Designing a minibinder against an Lrp/AsnC family regulator

Let's begin with an aspartate. It sits on a helix of our target, an Lrp/AsnC family transcriptional regulator from Variovorax sp., placing a negative charge among isoleucine and tyrosine side chains. Beside that helix runs a strand bearing serines and a phenylalanine.

Here is the target: MDKVDRLLLDRLQRDCSTPVNDLGLMVNLSGAACWKRIQRLKSAGVITAEVALCDPAKLDRGTLAFVFVQARDHSQEWLKSFASALAQLPEVTAAYRLSGDIDYLLHVLVSDISDYDRFYQRLIRLVQLSNVSSSFAMERIKYSTAVPAQV

And here is our starting binder, 63 residues long: MRLTELEKLMLRLIEAVARGDEALEREMKRKIEEARKKLKDDREYYRAWAKIMDYRFKLFNER

Co-folded model of the target and the binder:
Amino acid sequence: MDKVDRLLLDRLQRDCSTPVNDLGLMVNLSGAACWKRIQRLKSAGVITAEVALCDPAKLDRGTLAFVFVQARDHSQEWLKSFASALAQLPEVTAAYRLSGDIDYLLHVLVSDISDYDRFYQRLIRLVQLSNVSSSFAMERIKYSTAVPAQV
Amino acid sequence: MRLTELEKLMLRLIEAVARGDEALEREMKRKIEEARKKLKDDREYYRAWAKIMDYRFKLFNER
Repeated sequence: MDKVDRLLLDRLQRDCSTPVNDLGLMVNLSGAACWKRIQRLKSAGVITAEVALCDPAKLDRGTLAFVFVQARDHSQEWLKSFASALAQLPEVTAAYRLSGDIDYLLHVLVSDISDYDRFYQRLIRLVQLSNVSSSFAMERIKYSTAVPAQV
Repeated sequence: MRLTELEKLMLRLIEAVARGDEALEREMKRKIEEARKKLKDDREYYRAWAKIMDYRFKLFNER
């Protein structure tokens, strides 16, 4: 991965709709050369997807909860079951296995508290958990999907 | 456990959702929003919800 690739990644993560010829002007390459670099970055798995980012509130998903989970079971079988349950819960937009006293953190988007309770009931029925606690985000101070490409 | 008036409304909302009682759900949502407006700080509102959701988990596990 060279300096040009890192510049392209920084720009594309801010605005993926930038035309390839404009990217070429930015890095002193032809549009075709930029396109080839981008295809290699996709093949290598550096660029994993190209997606639209939406405002959750405008999709009636303006309530954000962080759900802290303690599992009763730490087996691989339980973990597969938990992953399968999360696949049935589109409200869960991210899930992380943690190294501390809390086993998992879930990032959950719902429309309101009633919708959160419907989600919550499905979660606790789909998997056996020893504890579940909720914190609701009052303010999103910073949010970025960009991974800093410069070292 | 002592529940504030807001927390009692929140628990009633959860019961309405569990029963599929849409009219009661709408009524409890309105009352909760009215009570929310009387709070000094929205932190109290979200803390009440977190408390009620934790309490609901405990009751579910004791069934």

That aspartate is the target's Asp117. The binder's first two helices meet the target around it, while the third spans both helix and strand. Every structure and outcome we discuss is predicted by computer, and none is measured. We compare each variant with the current lead, initially the starting design.

1. K29W is predicted to bind worse. Lys29, on the binder's second helix, forms a salt bridge with Asp112 in a target loop. Tryptophan replaces that flexible, charged chain with a bulky neutral ring, and no reliable binding arrangement emerges. Lost charge or added bulk could be responsible. We keep the lysine.

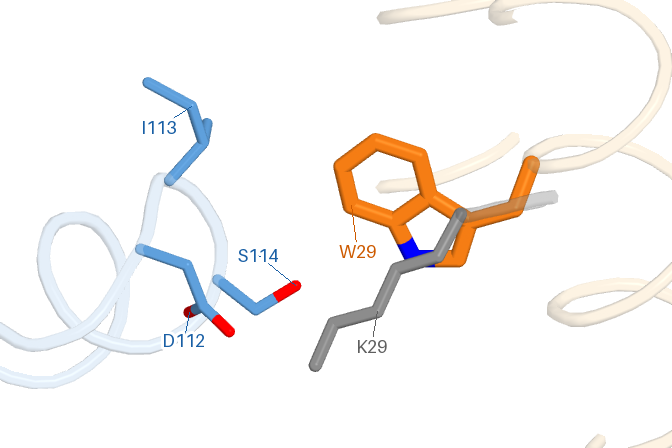
K29W beside target Asp112, Ile113 and Ser114, with the old side chain gray, the new one orange and target residues blue. Throughout, dashed lines are the polar contacts of just the one model drawn; the description keeps to bonds found in a majority of the models.

2. With A50W, expected affinity is about the same. Ala50, on the binder's third helix, only grazes the target's Ser134 and Phe136. Tryptophan merely brushes Ser133, Ser134 and Ser135, apparently finding no pocket along this strand. Alanine stays.

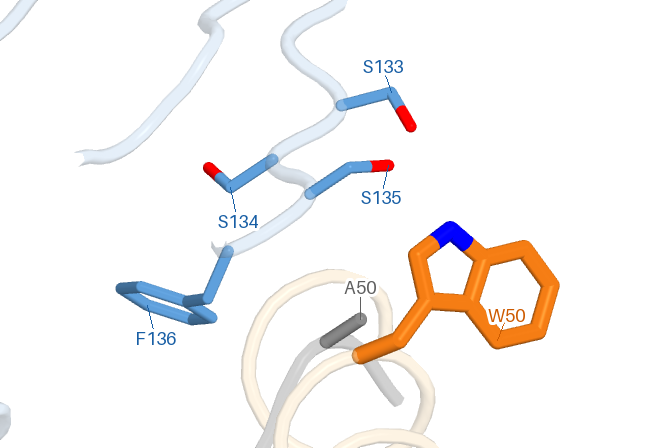
A50W with target Ser133, Ser134, Ser135 and Phe136.

3. R56K leaves the modelled interaction essentially unchanged. Arg56, also on the third helix, lies against the target's Asp117 and Gln121 and pairs its charge with the aspartate. Lysine preserves both the salt bridge and the glutamine contact, so the two seem interchangeable. The current lead stands.

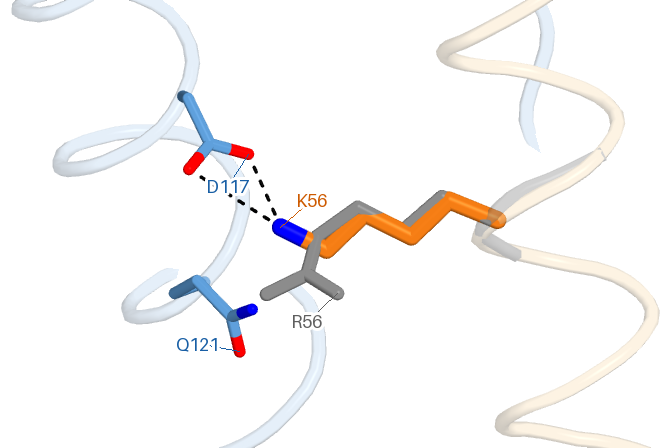
R56K with target Asp117 and Gln121.

4. R56V is expected to enhance affinity. Valine gives up the salt bridge to Asp117 and hardly reaches Gln121. Elsewhere, though, the binder's Met10 and Leu13 now meet the target's Ile113, and its Trp49 meets Thr63. Perhaps removing a long side chain lets the helices settle more favorably, which lysine would not allow. This becomes the current lead.

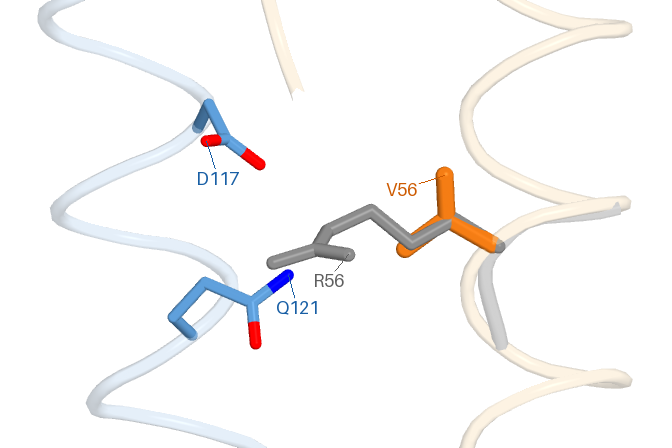
R56V with target Asp117 and Gln121.

5. With I14S, the modelled interaction gets much stronger. Ile14, on the binder's first helix, presses a hydrocarbon against the charged Asp117. Serine instead hydrogen-bonds to both Asp117 and Gln121, while the binder's Val17 and Met53 make additional contact with the aspartate. A small hydroxyl plausibly satisfies these polar groups while leaving its neighbors room. We carry it forward alongside Val56.

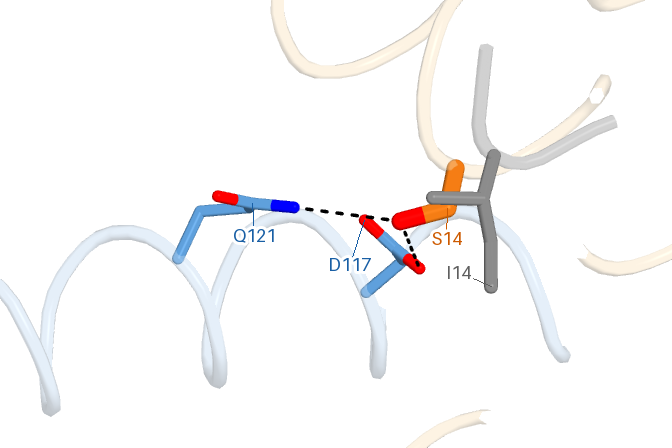
I14S with target Asp117 and Gln121.

6. L13K is predicted to destabilize the complex severely. Leu13, on the first helix, rests on the target's Ile113. Lysine trades this for hydrogen bonds to Ser114 and a salt bridge with Asp117. The surroundings shift too: the binder's Tyr45 and Tyr46 reach Ile113, but Met10 leaves it, Val17 leaves Asp117, and Glu25 loses its hydrogen bond to Ser114. The new polar bonds apparently cannot repay the disturbed packing, so leucine stays.

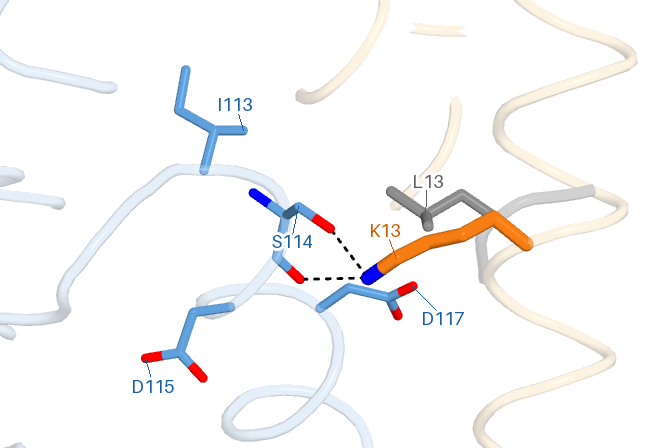
L13K with target Ile113, Ser114, Asp115 and Asp117.

7. S14K is expected to reduce affinity sharply. Serine's hydrogen bonds to Asp117 and Gln121 give way to a complex that cannot be modelled with confidence. Lysine would complement the aspartate's charge, but taken with the isoleucine result, this suggests that the spot needs something small as well as polar. We retain serine.

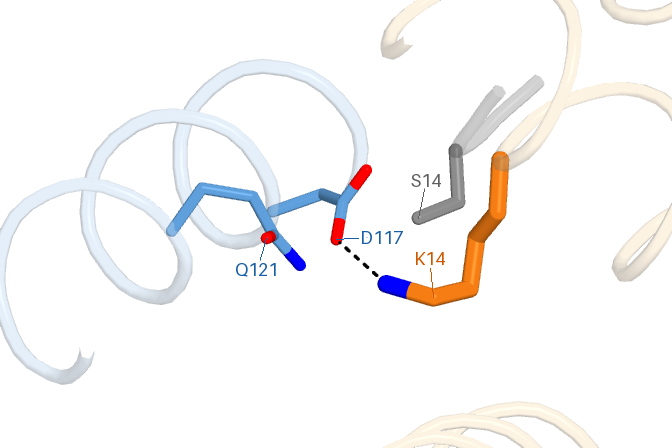
S14K with target Asp117 and Gln121.

8. Y46V is predicted to bind far worse. Tyr46, on the third helix, lies against the target's Phe136 and Met138. Valine touches the same residues, so the contacts alone don't explain the drop. A broad aromatic ring may cover this hydrophobic patch more fully. Tyrosine remains.

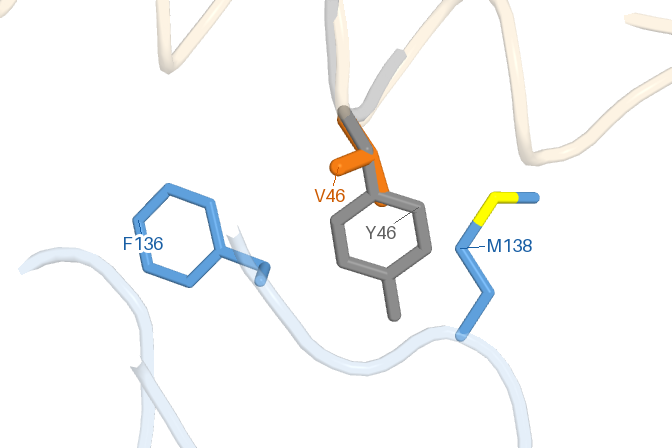
Y46V with target Phe136 and Met138.

9. W49F is predicted to stabilize the complex. In the current lead, third-helix Trp49 touches the target's Thr63, Asp112, Ile113, Tyr116 and Phe136. Phenylalanine keeps the hydrophobic partners Ile113, Tyr116 and Phe136, leaves the others and reaches Asp117. The binder's Tyr45 gains Ile113 and Leu13 gains Ser114, although Met10 loses Ile113 and Tyr46 loses Met138. The smaller ring probably fits this hollow more comfortably. Phe49 joins Ser14 and Val56 in the current lead.

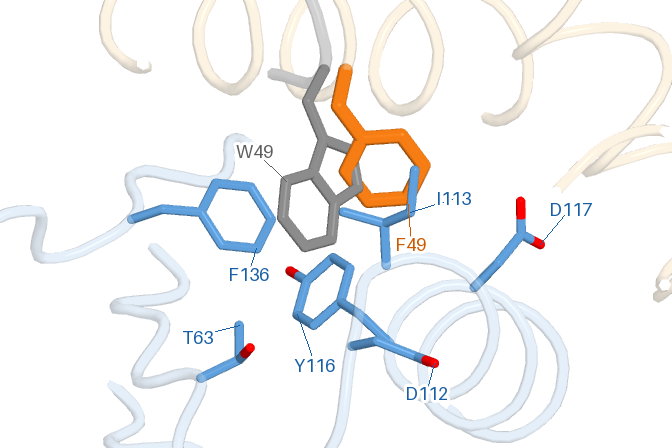
W49F with target Thr63, Asp112, Ile113, Tyr116, Asp117 and Phe136.

10. F57L makes little difference to predicted affinity. Phe57, further along the third helix, sits between the target's helix and strand, against Tyr120, Ile124 and the stretch from Leu129 to Val132. Leucine loses Ser130 and Asn131 but holds the hydrophobic partners, and the binder's Tyr46 and Ala50 pick up contacts. Aromaticity seems optional here, though we stay with phenylalanine.

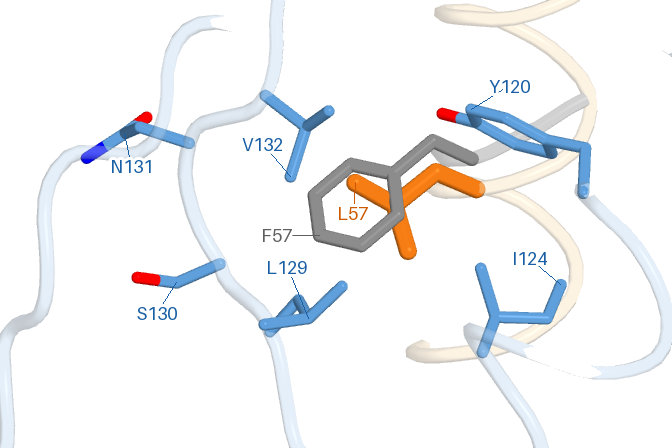
F57L with target Tyr120, Ile124, Leu129, Ser130, Asn131 and Val132.

11. With F57V, the modelled interaction gets weaker. Valine retains only Tyr120 and Ile124, letting go of Leu129 and Val132, which both phenylalanine and leucine reach. The binder's Asn61 gains a hydrogen bond to the Leu129 backbone and Ala50 meets Ser134, but valine is probably too short to fill the groove. The current lead is unchanged.

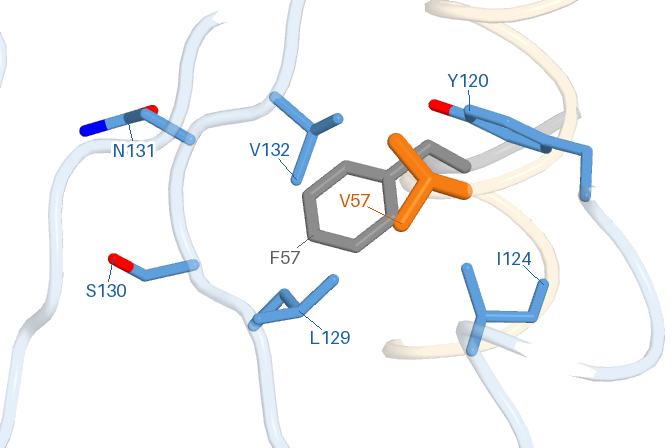
F57V with target Tyr120, Ile124, Leu129, Ser130, Asn131 and Val132.

12. E25S is expected to reduce affinity. From the second helix, Glu25 hydrogen-bonds to the target's Ser114 and forms a salt bridge with Arg118. Serine makes no lasting contact, and the binder's Lys29 also slips off Ser114. This position seems to need glutamate's reach, its charge or both, so we keep it.

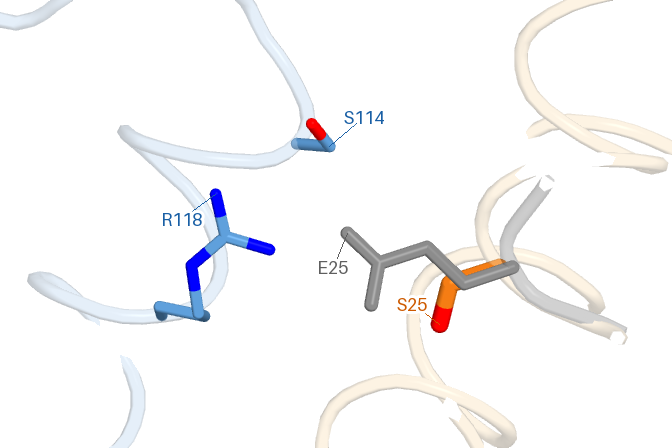
E25S with target Ser114 and Arg118.

13. R43M is predicted to bind about as well as the current lead. Arg43, early in the third helix, leans on Met138 in a target loop. Methionine does likewise, while the binder's Tyr46 gains Ile113 and Met138. The contact probably relies on the side chain's nonpolar stretch more than on charge. Arginine stays.

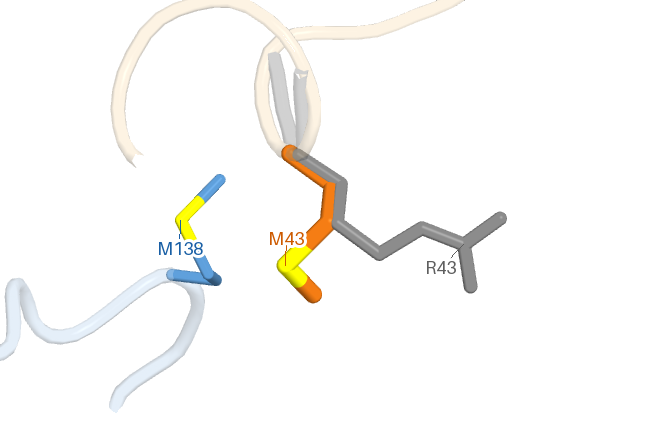
R43M with target Met138.

14. F49A is predicted to destabilize the complex. Alanine keeps Phe136 but loses Ile113, Tyr116 and Asp117. The binder's neighboring Ala50 settles against Ser134 and Phe136, apparently too little to compensate. Shrinking from tryptophan thus seems useful only while a side chain still fills the hollow. We keep phenylalanine.

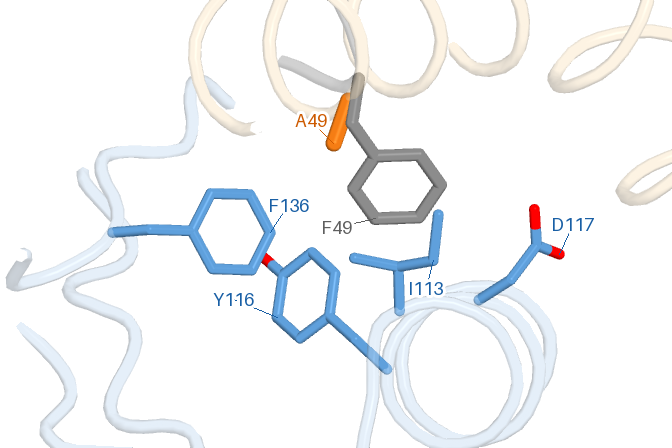
F49A with target Ile113, Tyr116, Asp117 and Phe136.

15. F60R is predicted to bind worse. Phe60, near the end of the third helix, covers the target's Ile124 and Arg125. Arginine keeps Ile124 and hydrogen-bonds to Gln121, but leaves Arg125. Poorer hydrophobic cover, or repulsion between the arginines, may outweigh the new bond. The substitution is dropped.

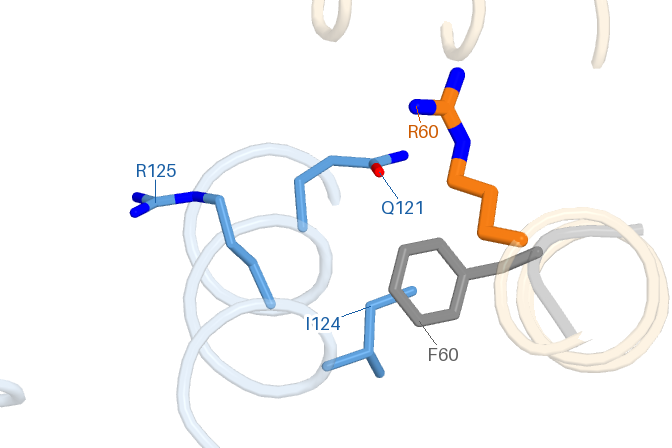
F60R with target Gln121, Ile124 and Arg125.

16. A50V leaves expected affinity roughly where it is. Valine turns alanine's glancing approach to the target's Ser134 and Phe136 into real packing, with no clear benefit. As with tryptophan, this position appears indifferent to size, and alanine remains.

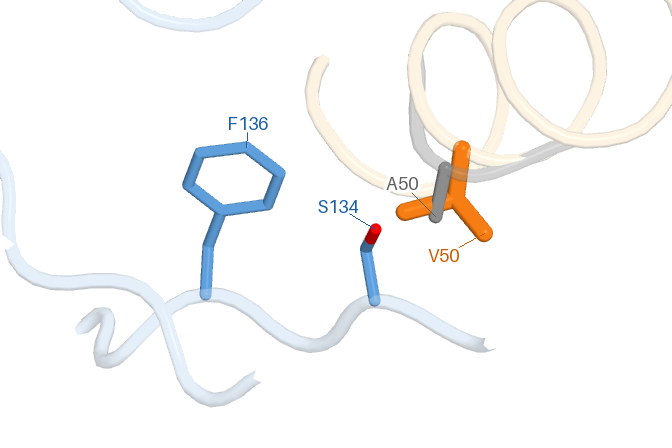
A50V with target Ser134 and Phe136.

The best design overall is therefore I14S/W49F/R56V, with a confidently modelled interface and far better predicted binding than the start.

Here is its sequence: MRLTELEKLMLRLSEAVARGDEALEREMKRKIEEARKKLKDDREYYRAFAKIMDYVFKLFNER

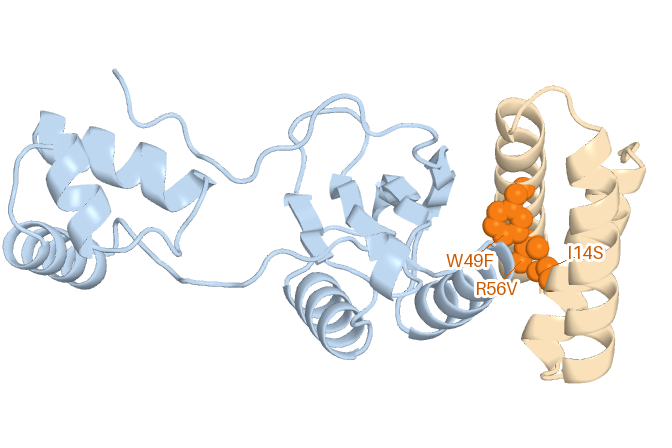
The final complex, with the target pale blue, the binder pale orange and the side chains that differ from the start as orange spheres.

So what does this target want? The predictions favor a hydrophobic face along the binder's third helix: tyrosine at 46 against Phe136, phenylalanine at 49 among Ile113, Tyr116 and Phe136, phenylalanine or leucine at 57 reaching Leu129 and Val132, and phenylalanine at 60 over Ile124. Binder Leu13 adds cover for Ile113.

On the polar side, they favor a small serine at binder position 14, hydrogen-bonding to Asp117 and Gln121, with compact valine at 56. Binder Glu25 and Lys29 supply opposite charges for the target's Arg118 and Asp112, while positions 43 and 50 tolerate the substitutions tried.

They disfavor shrinking 46 or 57 to valine, 49 to alanine or 25 to serine, and placing tryptophan at 29 or arginine at 60. Above all, they caution against chasing Asp117 with long positive side chains at 13, 14 or 56: in these models, that aspartate is best met by a small hydroxyl with close packing around it.